Redesigning a nanobody against a GYD domain-containing protein, one variant at a time

The target is a GYD domain-containing protein from Planctomycetota, and the binder is a nanobody; residues are numbered sequentially along each chain.

Target sequence: MVRYLVLLKFTDQGIRNVADSIDRATAFRKAARDKGAEVEAHFWTLGAYDGVFILRAPDEATAAGLVLGLGHTASVSTNMLRAFDEAEFEEVLGHAT

Starting nanobody sequence: QVQLQESGGGLVQPGGSLRLSCAASGTSFIYYGMGWYRQAPGKERELVASIYADGDINYAESVEGRFTISRDNVKNTLYLQMNSLKPEDTAMYYCRDIFSGSWGQGTQVTVSS

A model of the two together, with the target as the first chain:
């Protein structure tokens, strides 16, 4: 399983139709689950970004495909960050030495 | 963008049946979440039934047991089978792609003797 933080900004279309945002998120979570992924958390945020969610997926292609689908709605722009927990980061450090 | 076109509305007597269809074109993501909504004169638009990618189906309490939502992912078509129709079911019925937020233009259902 691989984990991503997905940072969101509303597009102009997304903010004009901001009332759709919660329903869209519900559909996304269920689509993710159907593909063997999980939205572990989702927050709507103020500041530099308008939202963030944590996506755990069986592989990178699954995560990328789901996020591309979200971007295709033209409601948000997305910025994916590959995330490592402590145990995973220990393995990463092993490659740095 | 998805384009949605409803059909199958009409005039029917109480206790009758109708089958609504919604043809979707323009995107492959409609299976993420689709719904039927209705709006009676002077009322807010309300959810009637929804279906999601994980197979989760929800019905408004007022239609549960009488209406059945289904879809054909090959034809990109959403259906609403409406049985045991009541005058209270009279409304404009709208198809919605929940993921994109897109709406159809609606099809009128009138239940009257």
């Amino acid at each position: 399983m691989v984990r991503y933080l997905v940072l969101l900004k509303f597009t102009d279309q997304g903010i004009r139709n901001v009332a759709d945002s919660i329903d869209r998120a519900t559909a996304f979570r269920k689509a993710a689950r159907d593909k063997g992924a999980e939205v572990e958390a989702h927050f709507w945020t103020l500041g530099a970004y308008d939202g963030v969610f944590i996506l755990r997926a069986p592989d990178e292609a699954t995560a990328a495909g789901l996020v591309l689908g979200l971007g295709h709605t033209a409601s948000v722009s997305t910025n994916m960050l590959r995330a490592f927990d402590e145990a995973e980061f220990e393995e990463v450090l092993g490659h740095a030495t | 963008q998805v384009q949605l076109q409803e059909s199958g509305g009409g005039l029917v007597q109480p206790g009758g049946s109708l089958r609504l269809s919604c043809a979707a074109s323009g995107t492959s993501f409609i299976y993420y979440g689709m719904g039927w909504y209705r709006q009676a004169p002077g009322k807010e638009r309300e959810l009637v039934a929804s279906i999601y990618a994980d197979g989760d189906i929800n019905y408004a309490e007022s239609v549960e047991g009488r209406f059945t939502i289904s879809r054909d992912n090959v034809k990109n078509t959403l259906y609403l089978q409406m049985n045991s129709l009541k005058p209270e079911d009279t409304a404009m019925y709208y198809c919605r792609d929940i993921f994109s937020g897109s709406w159809g233009q609606g099809t009128q259902v009138t239940v009257s003797s």

Every structure here, and every statement about binding, comes from computation; nothing was measured in a laboratory.

Q: The starting design is the first running best, the design each new variant is compared with. Y52 sits in CDR2, the second of the nanobody's three binding loops. What happens with the replacement Y52W, which trades one large aromatic side chain for a larger one?

A: The variant is predicted to bind more weakly, so the starting design stays the running best. The binder's Y52 lies against T26, A27 and K30 of the target, and W52 still reaches all of them. The differences appear nearby: the binder's A53 loses its contact with the target's D34, and D56 no longer rests against K30. A plausible reading is that the bulkier tryptophan fits less easily here and disturbs its neighbors.

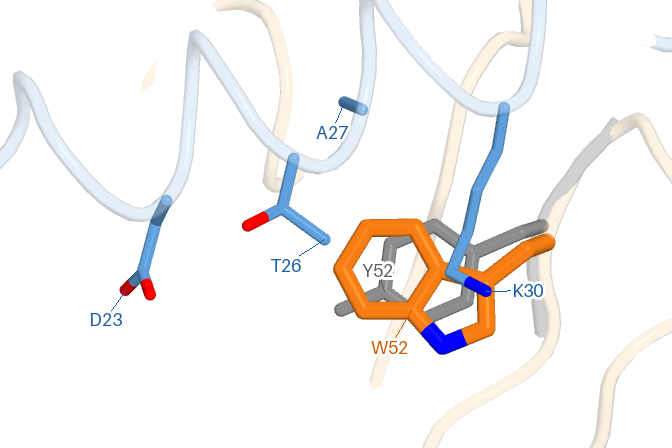
Y52W in close-up, with the old side chain in gray, the new one in orange and the target's D23, T26, A27 and K30 in blue. Only one of the repeated predictions is pictured each time, with dashes for its possible hydrogen bonds; only those that persist from model to model count as bonds in the text.

Q: Next come four replacements together: F29S in CDR1, A53G and N58D in CDR2, and I98L in CDR3. How does this variant compare with the starting design?

A: It is predicted to bind more tightly, and all four replacements are carried forward in the new running best. On the nanobody, F29 had touched G69 and H72 of the target, while S29 has no lasting contact. G53 only grazes D34, where A53 had rested against A31 and D34. Position 58 touches nothing before or after. L98 keeps the contact I98 had with D23 and adds a hydrogen bond between its backbone and that of the target's R24. Elsewhere, the binder's Y31 now lies against A31 and K35 and its side chain hydrogen-bonds to the backbone of A31, while D54 loses its salt bridge with K30. The new Y31 contacts may help, but the replacements came together, so none can be given the credit.

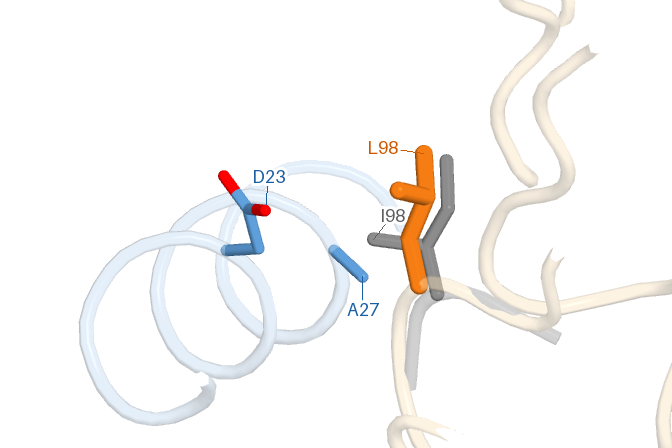
I98L in close-up, with the target's D23 and A27.

Q: Y31 is in CDR1. What does the replacement Y31D, a small acidic side chain for a large aromatic one, do to the running best?

A: This variant is predicted to bind more weakly, and the running best is unchanged. The binder's Y31 rests against A31, D34 and K35 of the target, with side-chain hydrogen bonds to D34 and to the backbone of A31. D31 keeps none of this. The binder's D54 does regain a salt bridge with K30, but that evidently does not make up the difference. The likely reason is the loss of the broad, polar aromatic side chain; an acid beside the target's own acidic D34 is also a poor match in charge.

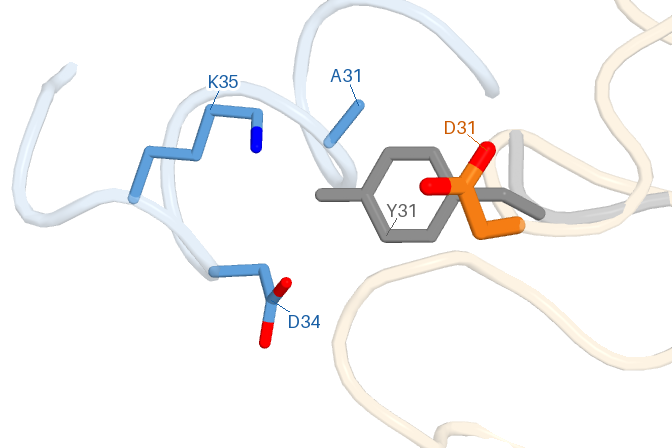
Y31D in close-up, with the target's A31, D34 and K35.

Q: Position 98, in CDR3, holds a leucine in the running best. What does L98I do, now that it is tested alone?

A: It makes little difference: the variant is predicted to bind about as tightly as the running best, which stays in place. I98 still touches the target's D23, though the backbone hydrogen bond with R24 is no longer seen. Leucine and isoleucine are the same size and equally greasy, which probably explains why the exchange is tolerated. It also suggests that I98L was not the main source of the earlier gain, though the surroundings were different then.

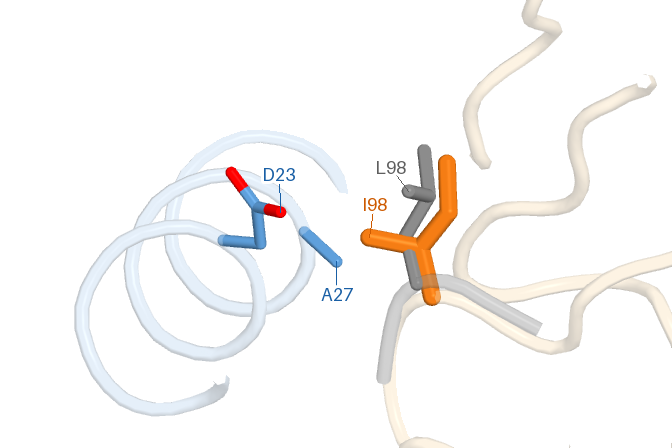
L98I in close-up, with the target's D23 and A27.

Q: Another group of four: Y31F in CDR1, Y52I and G53R in CDR2, and R96Q in CDR3. Does the running best tolerate them together?

A: No; the variant is predicted to bind much more weakly and is dropped. The prediction does not settle on a reliable placement for it, so its new contacts cannot be read. What was at stake is clear, though. In the running best, Y31 hydrogen-bonds through its side chain, Y52 covers T26, A27 and K30 of the target, and R96 forms salt bridges with the target's D20 and D23. Glutamine carries no charge to replace those salt bridges, which may be part of the loss, but the replacements cannot be separated.

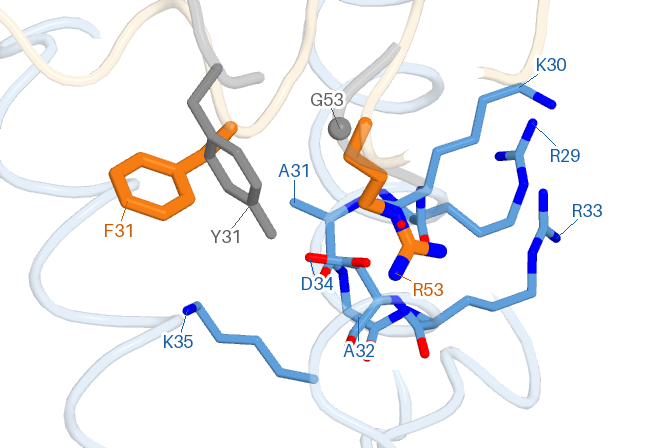
Y31F and G53R, laid onto the earlier design's pose, near the target's R29, K30, A31, A32, R33, D34 and K35.

Q: What if position 98 in CDR3 takes an aromatic side chain, through the single replacement L98Y?

A: The variant is predicted to bind much more weakly, and the running best stands. L98 touches the target's D23 and shares a backbone hydrogen bond with R24, but no dependable pose emerges with Y98, so there are no new contacts to compare. Since isoleucine is tolerated here, the added size of tyrosine is a reasonable suspect.

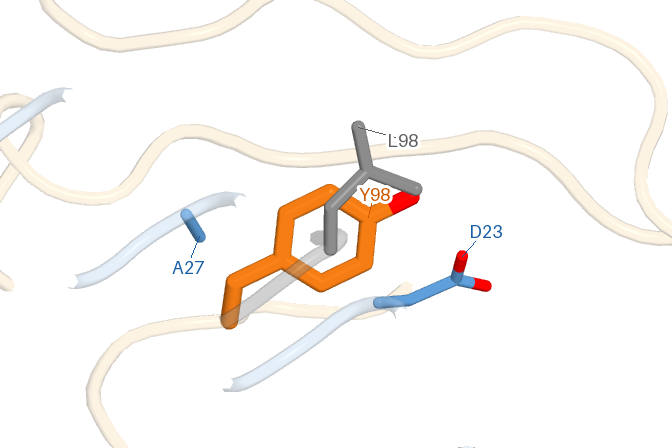
L98Y in close-up, with the target's D23 and A27.

Q: This variant combines D54E and D56E in CDR2 with L98Q and F99D in CDR3. Two acids become longer acids, and two greasy residues become polar or charged. What follows?

A: It is predicted to bind much more weakly, so nothing is carried forward. Again the model finds no trustworthy arrangement. In the running best, the binder's D54 pairs with the target's R33 and D56 with K30, while F99 lies among R24, A27, F28, G69, L70 and T73. Putting a charged aspartate where F99 meets greasy residues such as F28 and L70 looks costly, but the other replacements may contribute too.

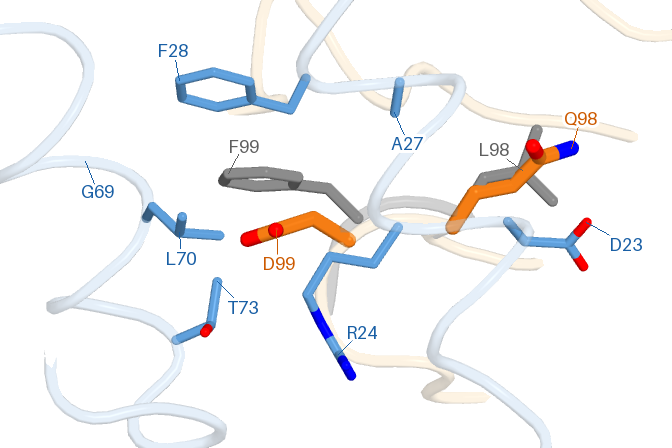
L98Q and F99D, laid onto the earlier design's pose, near the target's D23, R24, A27, F28, G69, L70 and T73.

Q: G101 is a glycine in CDR3, with no side chain beyond a hydrogen. What does the replacement G101F do?

A: The variant is predicted to bind much more weakly, and the running best remains. This time there is a pose to examine. G101 had only a glancing contact with the target's D20 and R24, whereas F101 lies against Q13, N17, A74 and S75. Those gains come with losses on the binder's side: Y31 gives up its hydrogen bond to D34, D54 its salt bridge with R33, and R96 its salt bridge with D23. The large ring probably needs room that this spot lacks, at the expense of established contacts.

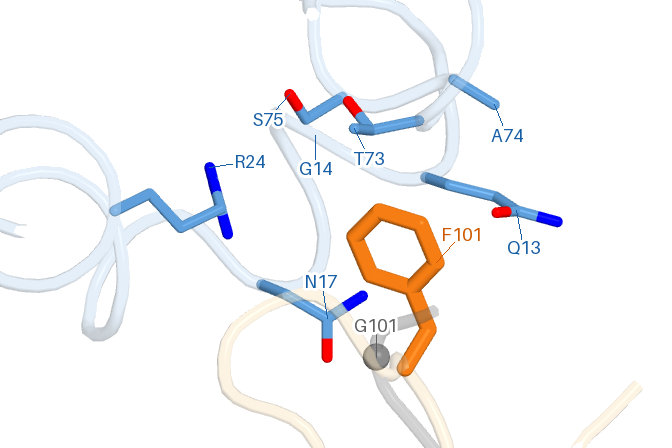
G101F, with the old binder laid onto the new pose, near the target's Q13, G14, N17, R24, T73, A74 and S75.

Q: Now Y31R in CDR1, D54T and D56Q in CDR2, and G101T in CDR3 are made together. How does the running best respond?

A: Badly: the variant is predicted to bind much more weakly, and it is set aside. No pose is reliable enough to show what the new side chains do. The replacements remove both CDR2 acids, which sit against the target's basic K30 and, for D54, also form a salt bridge with R33. Losing that negative charge is a likely contributor, though the changes at 31 and 101 could matter as well.

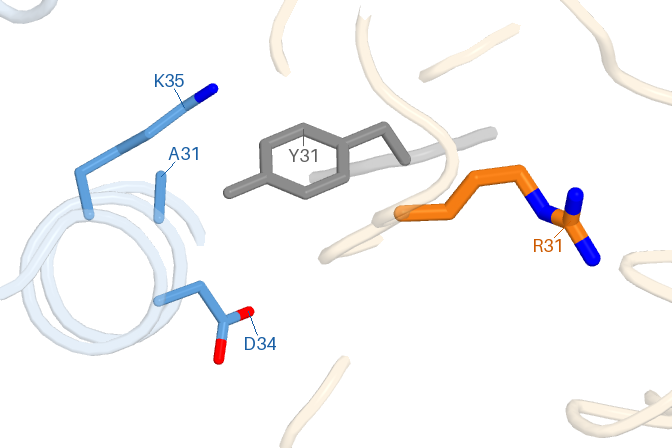
Y31R in close-up, with the target's A31, D34 and K35.

Q: Four more replacements come as a set: Y32F in CDR1, Y52W in CDR2, and R96T and F99H in CDR3. Do they suit the running best?

A: They do not; this variant too is predicted to bind much more weakly, and the running best is kept. Its placement on the target is unresolved. The side chains replaced include Y32, which touches the target's A31, and R96, which bridges to D20 and D23. Threonine cannot supply arginine's positive charge, which may explain some of the drop. Y52W was already unfavorable alone in the starting design, and the share of each replacement here is unknown.

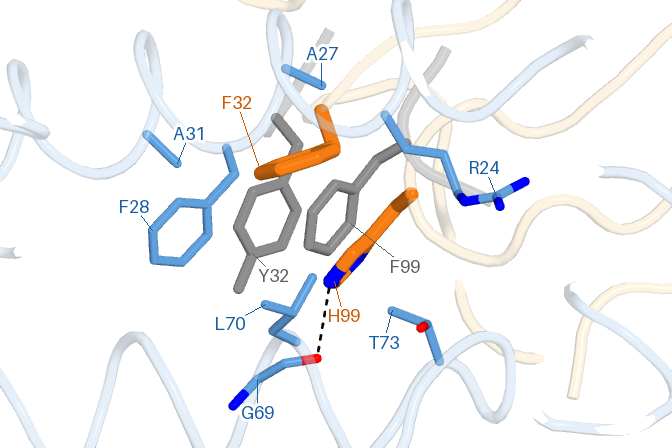
Y32F and F99H in close-up, with the target's R24, A27, F28, A31, G69, L70 and T73.

Q: D54 in CDR2 has so far changed only in company. What does D54S do alone?

A: The variant is predicted to bind much more weakly, so D54 stays in the running best. The binder's D54 rests against K30 and D34 of the target and forms a salt bridge with R33. With S54, the prediction offers no pose firm enough to interpret. Serine is similarly small but uncharged, so the missing negative charge beside K30 and R33 is the likely cause.

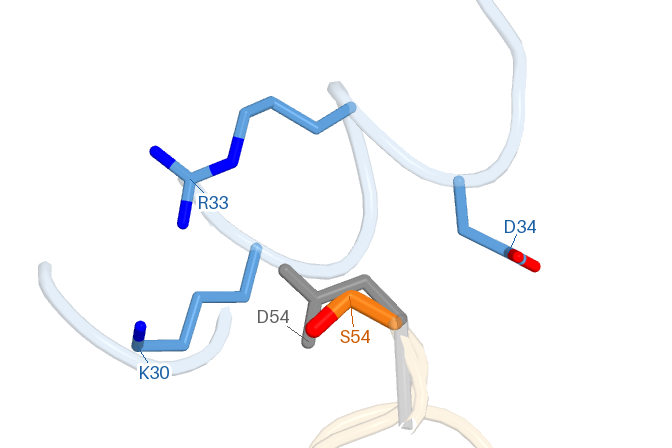
D54S, laid onto the earlier design's pose, near the target's K30, R33 and D34.

Q: What about Y52N, G53N and D56H in CDR2 together with R96M in CDR3?

A: This variant is predicted to bind much more weakly and is not kept. Once more the modelled complex is too uncertain to give new contacts. The replacements take away the aromatic ring over T26, A27 and K30, the acid paired with K30, and the arginine paired with D20 and D23, all of these partners being on the target. Methionine is uncharged, so it cannot restore those last salt bridges. The damage cannot be divided among the four positions.

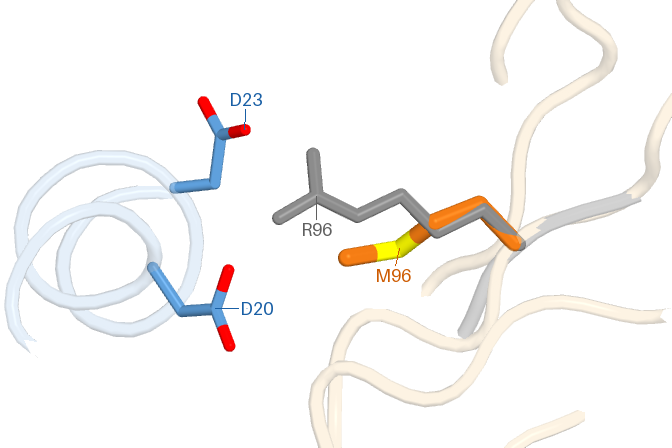
R96M, laid onto the earlier design's pose, near the target's D20 and D23.

Q: The next variant joins Y31D in CDR1, D54S and D56Y in CDR2, and L98F in CDR3. Where does it land?

A: It is predicted to bind much more weakly, leaving the running best as it was. There is no reliable pose to read. D54S alone brings a drop of the same class, and Y31D alone is also unfavorable, so a poor result is no surprise. Loss of acidic charge facing the target's K30 and R33 is a fair guess at part of the cause; what D56Y and L98F add is hidden.

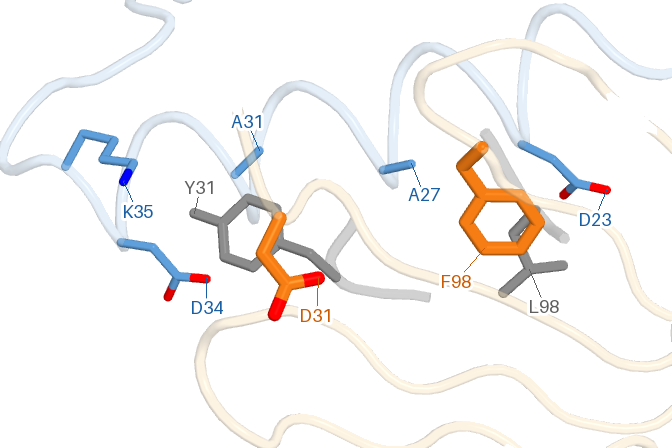
Y31D and L98F in close-up, with the target's D23, A27, A31, D34 and K35.

Q: S100 sits in CDR3, next to F99. What does the replacement S100N do?

A: The variant is predicted to bind more tightly, and N100 enters the new running best. S100 had a hydrogen bond from its backbone to the target's R24; N100 instead touches T73. The binder's D54 also loses its salt bridge with R33. Asparagine's longer side chain may allow the reach to T73, but with bonds lost in exchange, the contacts do not fully explain the gain.

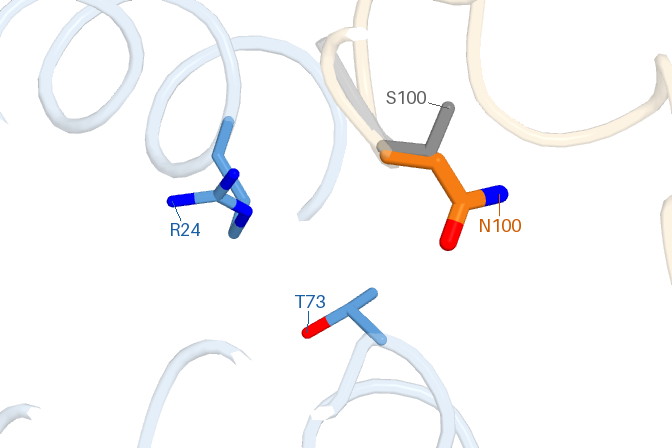
S100N in close-up, with the target's R24 and T73.

Q: With N100 in place, the following variant makes T27D and Y31K in CDR1 and R96N and L98I in CDR3. Is the new running best improved?

A: No, it is predicted to bind much more weakly, and the replacements are discarded. The model again leaves the binder without a clear position. L98I was harmless alone in the earlier running best, so suspicion shifts toward the others. Asparagine lacks the charge with which R96 engages the target's D20 and D23, a probable factor, but T27D and Y31K are not excluded.

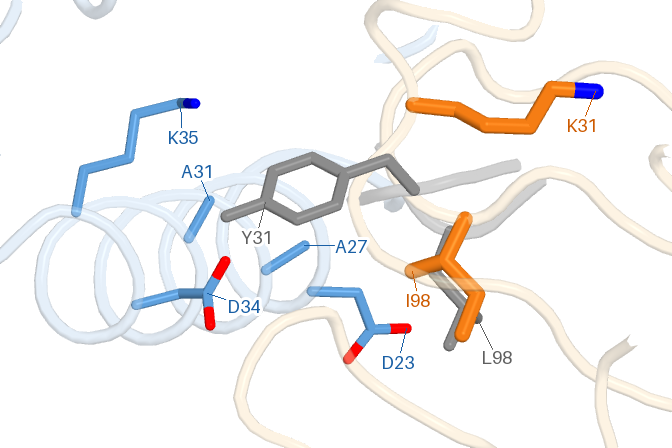
Y31K and L98I in close-up, with the target's D23, A27, A31, D34 and K35.

Q: Y52 in CDR2 has been exchanged for tryptophan alone and for other residues in groups. What if Y52G removes the side chain altogether?

A: The variant is predicted to bind much more weakly, and Y52 is retained in the running best. The tyrosine covers T26, A27 and K30 of the target; glycine has nothing to cover them with. No convincing pose is found. Losing the whole aromatic surface is the simplest explanation.

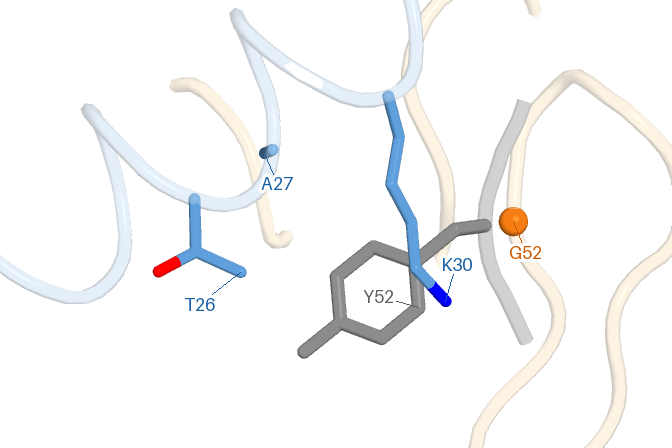
Y52G in close-up, with the target's T26, A27 and K30.

Q: And Y31 in CDR1: can a small greasy side chain serve there, as in Y31V?

A: Not as well, since the variant is predicted to bind more weakly; the running best is unchanged. V31 keeps no lasting contact with the target, whereas Y31 touches A31, D34 and K35 and hydrogen-bonds through its side chain. Valine is smaller and has no polar group, so it probably cannot replace either role. Y31D, tested alone earlier, lost the same contacts.

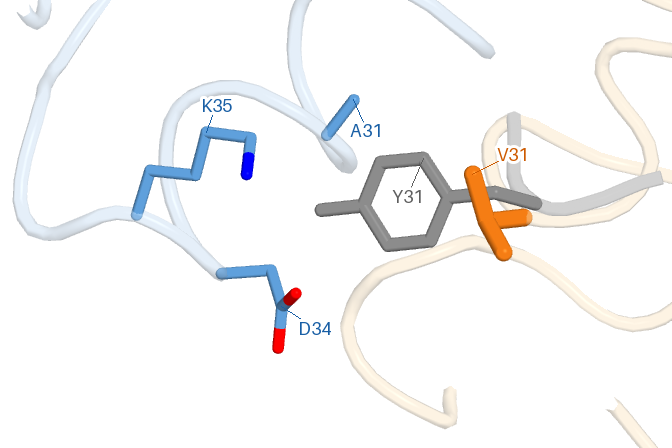
Y31V in close-up, with the target's A31, D34 and K35.

Q: Position 53 in CDR2 began as alanine and became glycine within a group. What does G53A do in the present running best?

A: The variant is predicted to bind more tightly, so A53 returns in the new running best. G53 had only brushed the target's D34, while A53 sits against A31. The binder's Y31 loses its hydrogen bond to the backbone of A31, yet the balance is favorable. Alanine's small greasy side chain probably suits the target's alanine. It also suggests that A53G was not what helped the earlier group, although the background has since changed.

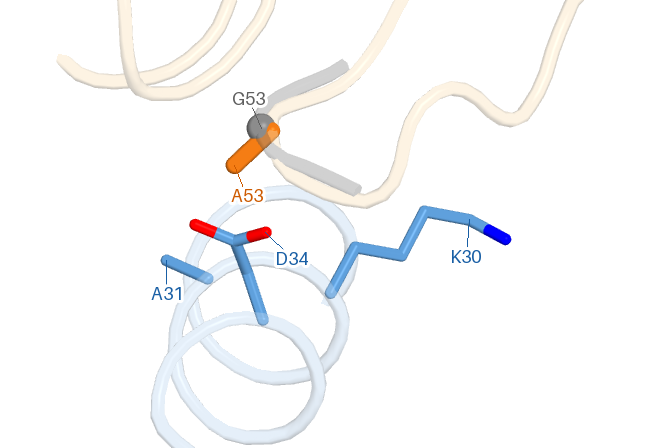
G53A in close-up, with the target's K30, A31 and D34.

Q: Finally R96, in CDR3, is tested alone with the replacement R96D, which reverses its charge. What is the effect?

A: The variant is predicted to bind much more weakly, and R96 stays. The arginine forms salt bridges with the target's D20 and D23. With D96, no settled pose appears. An acid facing two acids should repel rather than attract, which is the likely reason.

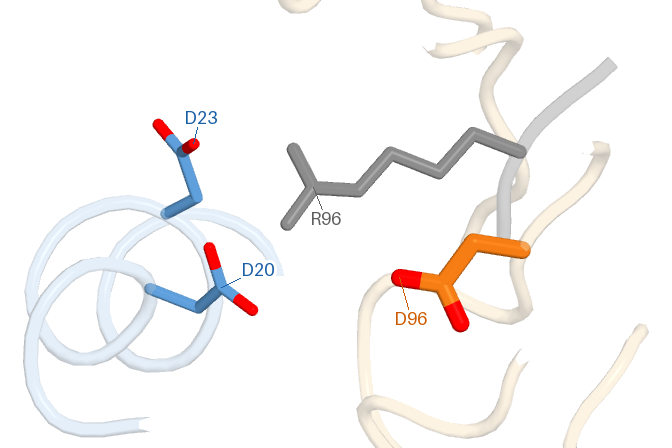
R96D in close-up, with the target's D20 and D23.

The overall best is therefore the variant made by G53A. It differs from the starting design by F29S, N58D, I98L and S100N, and it is predicted to bind much more tightly than that design.

Final nanobody sequence: QVQLQESGGGLVQPGGSLRLSCAASGTSSIYYGMGWYRQAPGKERELVASIYADGDIDYAESVEGRFTISRDNVKNTLYLQMNSLKPEDTAMYYCRDLFNGSWGQGTQVTVSS

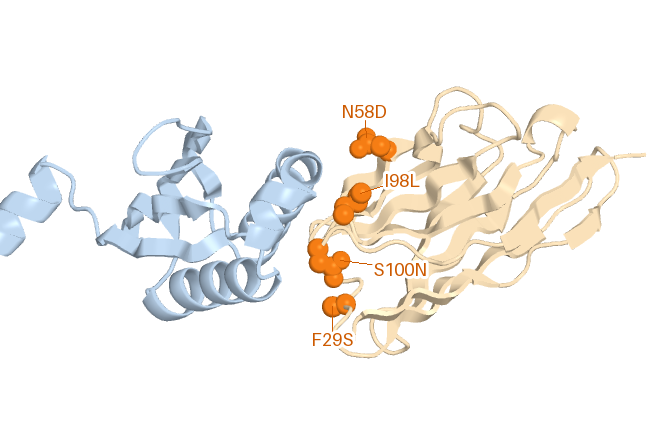
The whole final complex, with the target in pale blue, the nanobody in pale orange and the side chains that differ from the start as orange spheres.

What does this target want from a binder? The predictions favor matching its charges first. An arginine at position 96 answers the acidic D20 and D23; reversing the charge is strongly unfavorable, and every group that included an uncharged residue there also did badly. An acid at position 54 answers the basic K30 and R33, and serine alone is a poor substitute. D56 pairs with K30 and seems worth keeping, but it was never tested alone.

Next come the aromatic residues. Tyrosine is the best choice seen at position 52, over T26, A27 and K30: tryptophan is weaker, and glycine far weaker. Tyrosine is also favored at position 31, beside A31, D34 and K35, where aspartate and valine each lose the contacts. F99 has the widest greasy contact, around A27, F28 and L70, so it is sensible to keep it, though it changed only in groups.

The smaller positions need restraint. Position 98 accepts leucine or isoleucine but not tyrosine, position 53 favors alanine over glycine, and position 100 favors asparagine over serine, for reasons the contacts leave partly open. At position 101, glycine is the safe choice and a large ring is best avoided. The benefit of F29S and N58D remains unassigned, because they were never tested apart.